Substitutions in a minibinder against a PIN domain-containing protein

The target was a PIN domain-containing protein from Verrucomicrobiota.

Target sequence: MRLLDSNVVIYATQPSNAWLRGDMLSQPFAISQATRVEVLGWHRITPEDLRDLETFLEAGILLSITDAIADRAMRLRQEKKMSLGDAFIAATALEFDCELVTRNTDDYKHIAGLRLLNPFDQMPAALS

Starting binder: MRKLSEKERRKIERLLEMLRIYRNKLEKGEKAYIEDGNYEIAALYREGKKKVEKRIEELERML

Co-folded model of the target and the binder:
């Protein structure tokens, strides 16, 4: 199962990235509750963008931040400096055995056992 | 067709359950965008639904 980071969710709902939205929808995906807060909690979000993002996220599986995920996120941050959001997302991917979909794979490549996918490496050539 | 182990059969059945739920979520999304008149986005949901339905059929043939 694919776990989408916040930026991938945002990119997927932009009109210029219909190819990305189609690829994300082609198989089941998950999101962390931390991603939902980050994406939908933006203070400048418009009602139109909010509705579109909510509908996109509704298709996904929402993964709660469990005690096990919080414990793992704490250990990840003890090992190397990471933002709170990145640590929760990485911990969620490890606990649920997800492939983390992110444009910034360098931010996570130090984490053992974490599978990473940059969907922009697979962008159709006709759209680039 | 080779005989599936009980472990393999349970794995496929769990995947089918998840895919059927997901297919229904894509259909709900398709309908929501049709109601909004956003037919380009609705088509993305319909195409995703078609791909998921094909995968469901492929897995069902393995059982």
């Amino acid at each position: 199962m694919r776990l989408l980071d916040s930026n991938v969710v945002i990119y997927a709902t932009q009109p210029s990235n219909a190819w990305l939205r189609g690829d994300m929808l082609s198989q089941p995906f998950a999101i962390s509750q931390a991603t939902r807060v980050e994406v939908l909690g933006w203070h400048r979000i418009t009602p139109e963008d909010l509705r579109d993002l909510e509908t996109f996220l509704e298709a996904g599986i929402l993964l709660s931040i469990t005690d096990a995920i919080a414990d793992r996120a704490m250990r990840l941050r003890q090992e190397k400096k990471m933002s709170l959001g990145d640590a929760f997302i990485a911990a969620t991917a490890l606990e649920f055995d997800c492939e983390l979909v992110t444009r910034n794979t360098d931010d996570y490549k130090h984490i053992a056992g974490l599978r990473l996918l940059n969907p922009f490496d697979q962008m159709p050539a006709a759209l680039s | 067709m080779r005989k599936l182990s009980e472990k393999e059969r349970r794995k496929i059945e769990r995947l089918l359950e998840m895919l059927r739920i997901y297919r229904n979520k894509l259909e709900k999304g398709e309908k929501a965008y049709i109601e909004d008149g956003n037919y380009e986005i609705a088509a993305l949901y319909r195409e995703g639904k078609k791909k998921v339905e094909k995968r469901i059929e492929e897995l069902e043939r393995m059982l």

All structures and changes in binding described here came from computation, not from experiment.

Step 1. We began with Lys25Ile/Asp36Gln in the binder's first helix. Lys25 had rested against target Ala59 and hydrogen-bonded to the backbone of Gly60, while Asp36 formed a salt bridge with target Arg51. The pair ranked worse, so the starting design remained the incumbent. Ile25 still reached Ala59 but could offer no hydrogen bond, and the neutral Gln36 only grazed Arg51. Either lost polar interaction could have been responsible.

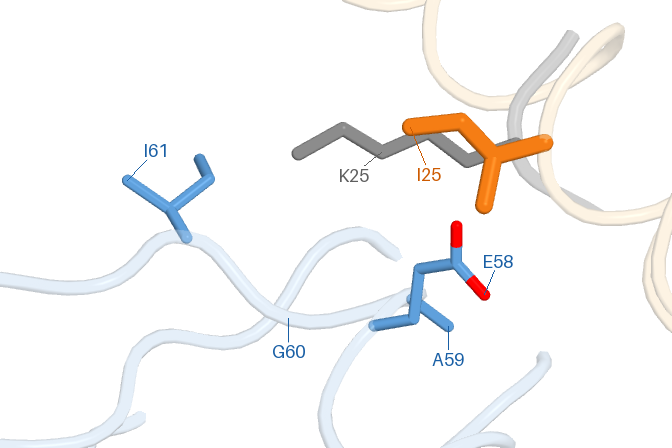
Lys25Ile beside target Glu58, Ala59, Gly60 and Ile61, with the old side chain in gray, the new one in orange and target residues in blue. Dashes in these pictures mark polar contacts in a single prediction; only those that persist from model to model count as bonds in the text.

Step 2. Ile41Val shortened a side chain in the second helix that had only brushed target Arg21 and Asp52. Predicted binding was essentially unchanged, and the incumbent stayed. Valine kept a faint contact with Arg21, suggesting that the missing methyl group had contributed little.

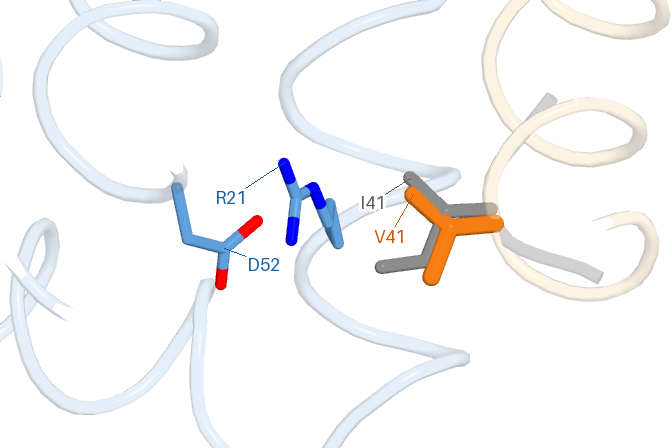
Ile41Val with target Arg21 and Asp52.

Step 3. Leu26Ile altered a first-helix residue that lay against target Leu25. This was computed to be unfavorable and was dropped. Isoleucine met the same target leucine, so the contacts did not explain the result. Its branch close to the backbone may have suited the helix or the local packing less well.

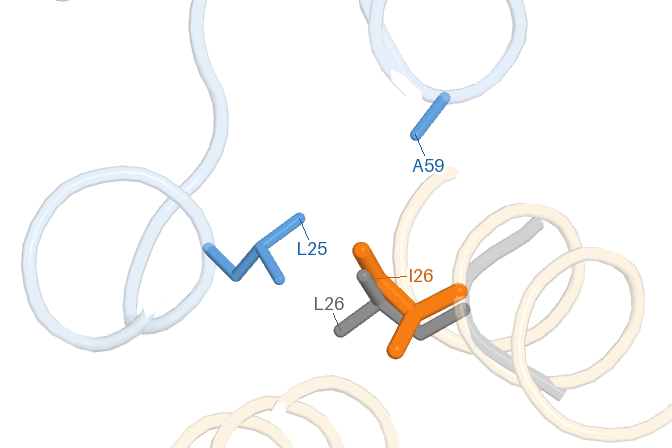
Leu26Ile with target Leu25 and Ala59.

Step 4. Next came Tyr22Gln/Ile41Gly. Tyr22, in the first helix, had hydrogen-bonded to the backbone of target Leu25 and Gln27, and also lay against those residues, Pro28, Phe29 and Ala59. Ile41 had been in light contact with target Arg21 and Asp52. By the model, this variant was far less likely to bind, and it was discarded. It could not be placed reliably on the target. Removing such a well-embedded ring was a plausible cause, although glycine could also have loosened the second helix.

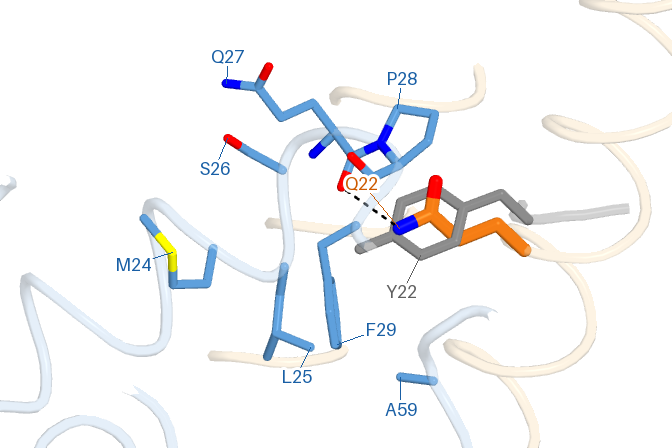
Tyr22Gln with target Met24 through Phe29 and Ala59.

Step 5. Tyr22His/Gly48Ala replaced the same tyrosine, along with a second-helix glycine that had skimmed target Leu25 and Ser26. The pair was predicted to stabilize the complex and became the incumbent. His22 kept the hydrogen bonds to the backbone of target Leu25 and Gln27, added one to the backbone of Ala59, and sat against Gln27, Pro28 and Phe29. Ala48 settled against target Leu25, while binder Tyr45 lost a hydrogen bond to target Arg21. Histidine's compact ring, with its polar nitrogens, may have suited the exposed backbone, and alanine probably added both nonpolar contact and helix stability. Their shares of the gain could not be separated.

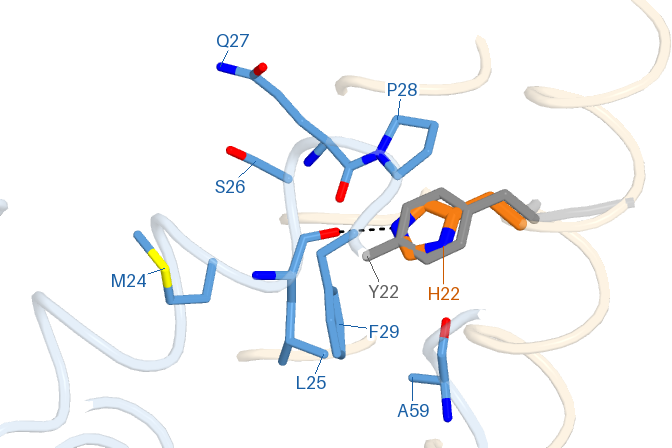
Tyr22His with target Met24 through Phe29 and Ala59.

Step 6. Ala48Pro changed the newly introduced alanine that touched target Leu25. Predicted binding was much weaker, and alanine was retained. Proline still touched Leu25, but contacts shifted elsewhere. Binder Tyr33 lost its hydrogen bonds to target Arg21 and the Asp52 backbone, Ile41 lost the contact it had by then made with Arg21, and Tyr45 picked up target Thr55 and the Phe56 backbone. Proline lacks the amide hydrogen a helix needs, so it probably distorted the second helix.

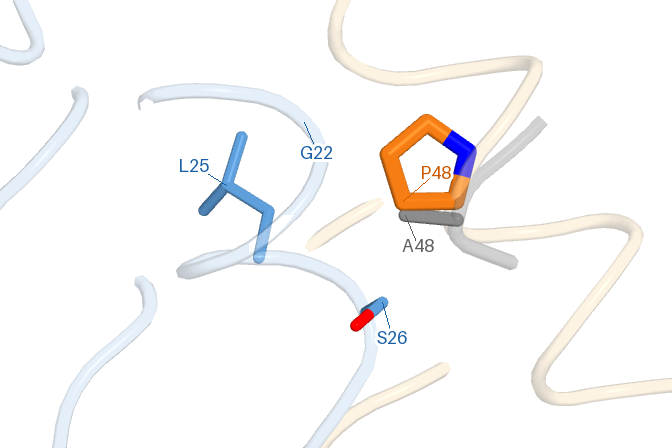
Ala48Pro with target Gly22, Leu25 and Ser26.

Step 7. Ala32Ile enlarged a first-helix residue that had scarcely reached target Thr55. The design ranked better and took over as the incumbent. Isoleucine now made proper contact with Thr55, probably by filling space that alanine had left open. Threonine carries a methyl group as well as a hydroxyl, so it can partner a nonpolar side chain. As this substitution came alone, the gain could be assigned to it.

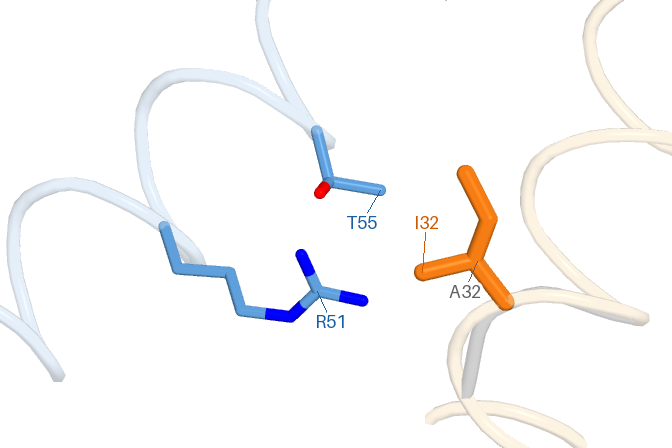
Ala32Ile with target Arg51 and Thr55.

Step 8. Glu27Ala/Glu47Asp changed a glutamate in each binder helix, neither of which had a lasting contact with the target. The ranking hardly moved, and the pair was not adopted. The replacements also stayed clear of the target, which probably explained the indifference.

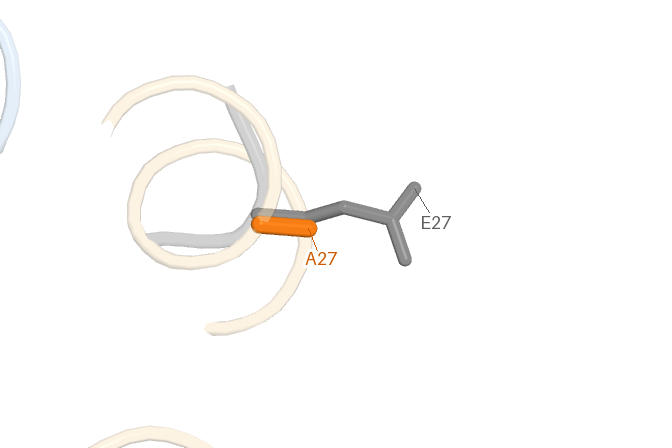
Glu27Ala, with no target residue near enough to be drawn.

Step 9. Asn38Ala fell in the loop between the binder's helices, where the asparagine had not consistently touched the target. It was computed to be neutral, leaving the incumbent in place. Alanine made no regular contact either, and the loop apparently did not depend on the amide side chain.

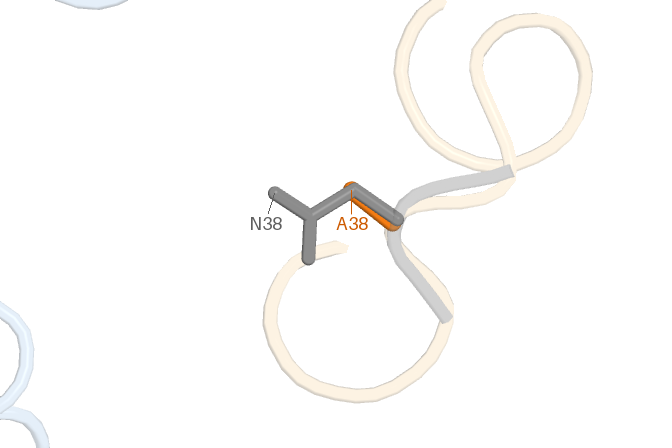
Asn38Ala, with no target residue within drawing range.

Step 10. Tyr33Met replaced a first-helix tyrosine that had hydrogen-bonded to target Arg21 and to both the side chain and backbone of Asp52, while leaning on Thr55. The variant ranked about level with the incumbent and was not kept. Methionine preserved only the Thr55 contact. Meanwhile, binder Asp36 drew against target Arg51, and Tyr45 gained hydrogen bonds to target Arg21 and the Phe56 backbone. These may have compensated, or the bonds of Tyr33 may have been worth less than they looked, since polar groups must give up water to form them.

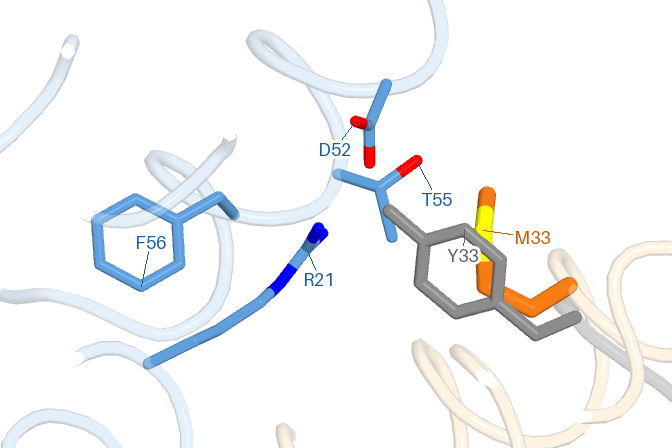
Tyr33Met with target Arg21, Asp52, Thr55 and Phe56.

Step 11. Met18Phe/Ile32Leu exchanged nonpolar residues in the first helix, where Met18 had lain against target Pro28 and Ile32 against Thr55. The combination was predicted to destabilize the complex and was set aside. Phe18 met target Ile61 instead of Pro28, and Leu32 only grazed Thr55. Both kept their hydrophobic character, so shape was the likely issue, though we could not tell at which position.

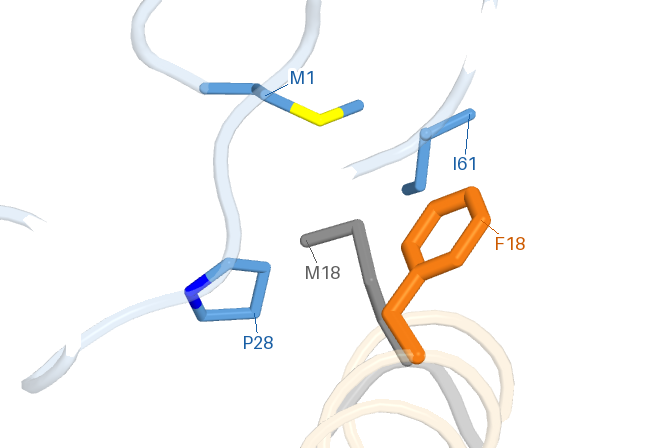
Met18Phe with target Met1, Pro28 and Ile61.

Step 12. Tyr45Leu replaced a second-helix tyrosine whose steady partner in the incumbent was target Leu25. On its own, this substitution ranked far worse, so tyrosine stayed. The model found no dependable placement for the variant. That modest contact did not account for so large an effect. The broad ring may have filled space between the proteins or braced the binder's helices in a way leucine could not.

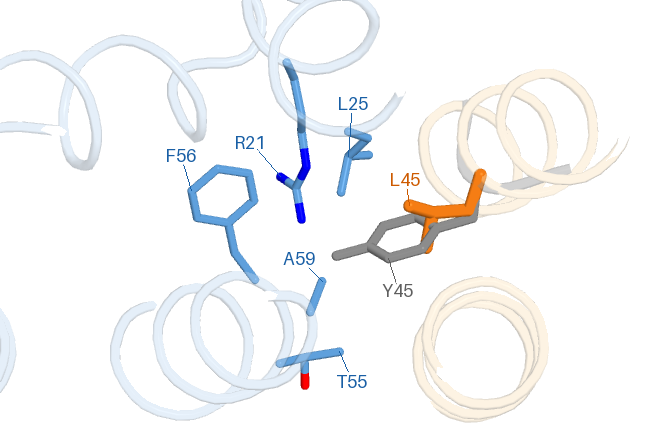
Tyr45Leu, laid onto the incumbent's pose, with target Arg21, Leu25, Thr55, Phe56 and Ala59.

Step 13. Ile32Gln/Tyr33Phe changed the neighbors that shared target Thr55, with Tyr33 also hydrogen-bonding to Arg21 and Asp52. The pair was computed to be strongly unfavorable and went no further. Gln32 merely brushed target Arg51 and Thr55. Phe33 lay against Asp52 and Thr55 without hydrogen bonds, and binder Tyr45 regained its bond to Arg21. Since methionine had been tolerated at position 33, losing the hydroxyl seemed an incomplete explanation. Weaker packing at position 32, or a rigid nonpolar ring beside the charged Asp52, may have contributed.

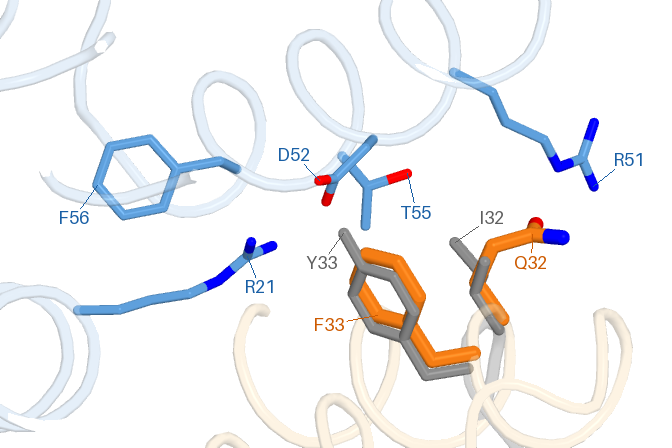
Ile32Gln/Tyr33Phe with target Arg21, Arg51, Asp52, Thr55 and Phe56.

Step 14. Ser5Asn lay in the loop at the binder's amino terminus, where serine had no persistent target partner. The design was about as likely to bind as before, by the model, and serine was kept. Asparagine found no partner either, as one might expect of a polar exchange away from the interface.

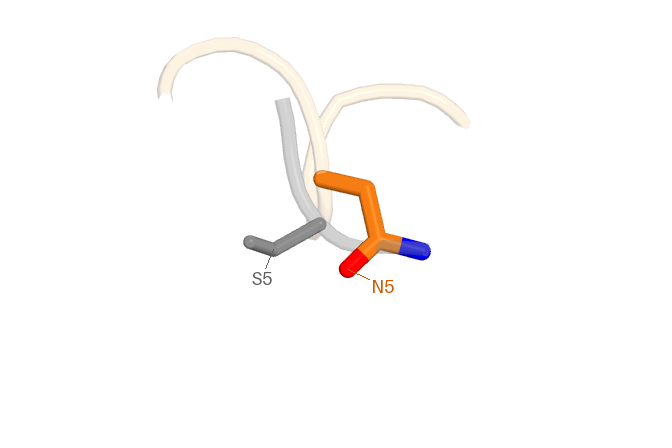
Ser5Asn, with no target residue close enough to appear.

Step 15. Met18Leu/Ile41Asn altered the binder residues resting on target Pro28 and Arg21, respectively. Predicted binding stayed much the same, and the incumbent stood. Leu18 kept the Pro28 contact, Asn41 hydrogen-bonded to Arg21, and binder Lys25 gained a bond to the backbone of target Glu58. However, Ile32 lost its contact with Thr55, and Tyr33 its bonds to Arg21 and the Asp52 backbone. The gains and losses may have roughly cancelled.

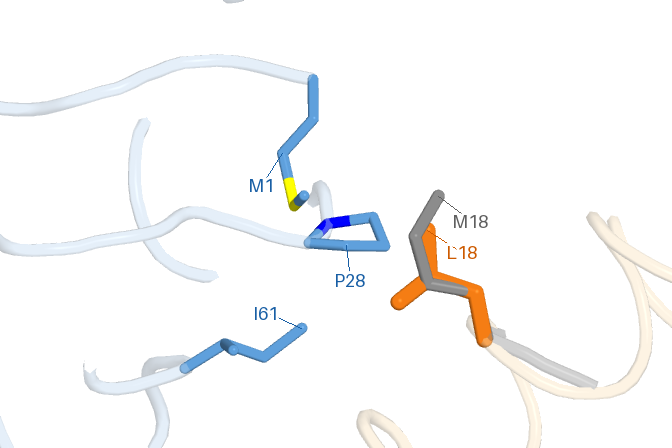
Met18Leu with target Met1, Pro28 and Ile61.

Step 16. His22Thr replaced the histidine that had bonded to the backbone of target Leu25, Gln27 and Ala59 and nestled against Gln27, Pro28 and Phe29. Predicted binding fell sharply, and the substitution was rejected. Threonine only skimmed Leu25 and Pro28. New contacts from binder Met18 to target Met1 and from Tyr45 to target Arg21 did not make up the loss. Threonine was probably too short to reach the backbone groups that tyrosine and histidine had both engaged.

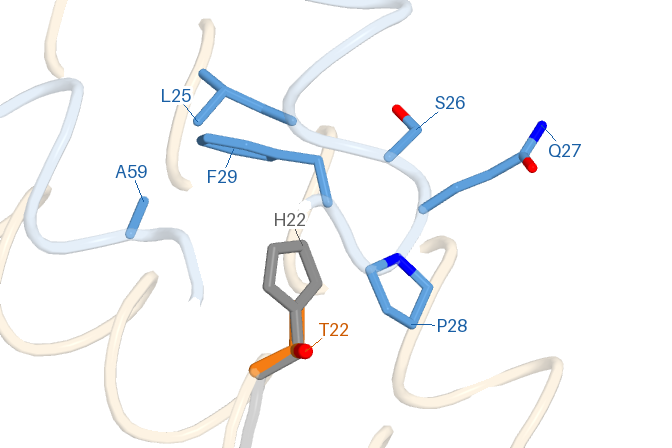
His22Thr with target Leu25 through Phe29 and Ala59.

The best design was therefore the incumbent from step 7, carrying Tyr22His/Ala32Ile/Gly48Ala. It ranked far better than the start, and its interface was predicted with confidence.

Final binder: MRKLSEKERRKIERLLEMLRIHRNKLEKGEKIYIEDGNYEIAALYREAKKKVEKRIEELERML

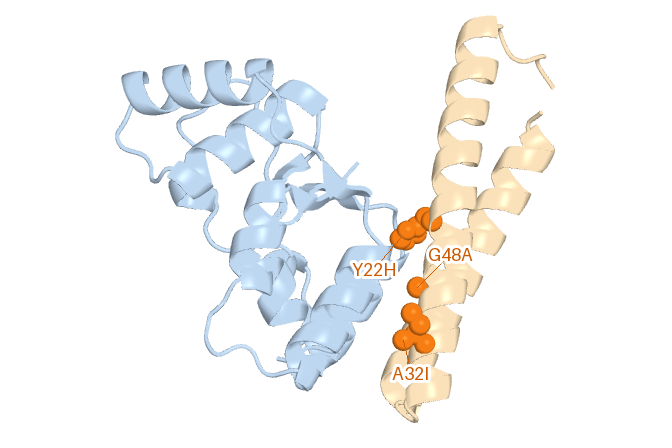
The final complex, with the target in pale blue, the binder in pale orange and the side chains that differ from the start as orange spheres.

What did this target want from a binder? The predictions favored a ring with hydrogen-bonding ability at binder position 22, facing the target's Gln27 and Pro28 loop and nearby backbone. Histidine served in the best design, though it was introduced together with Ala48. Around target Leu25, they favored a nonpolar cluster of binder Leu26, Tyr45 and Ala48, with the large tyrosine especially important. At target Thr55, they favored isoleucine over alanine at position 32.

The remaining contacts were less firmly established. Binder Met18 and Leu19 covered target Pro28, and Leu44 covered Ala18 and Arg21, but neither leucine was varied. Lys25 and Asp36, reaching the target's Gly60 backbone and Arg51, appeared worth keeping as a pair. Position 33 accepted tyrosine or methionine, position 41 had some latitude, and the changes tried away from the interface made little difference.

The predictions argued against a short side chain at position 22, leucine in place of Tyr45, isoleucine in place of Leu26, and proline at position 48 in the second helix. Leucine and glutamine at position 32 were also suspect, though each was tried only alongside another substitution. Overall, the model favored side chains whose shape fitted the target closely, held on intact helices.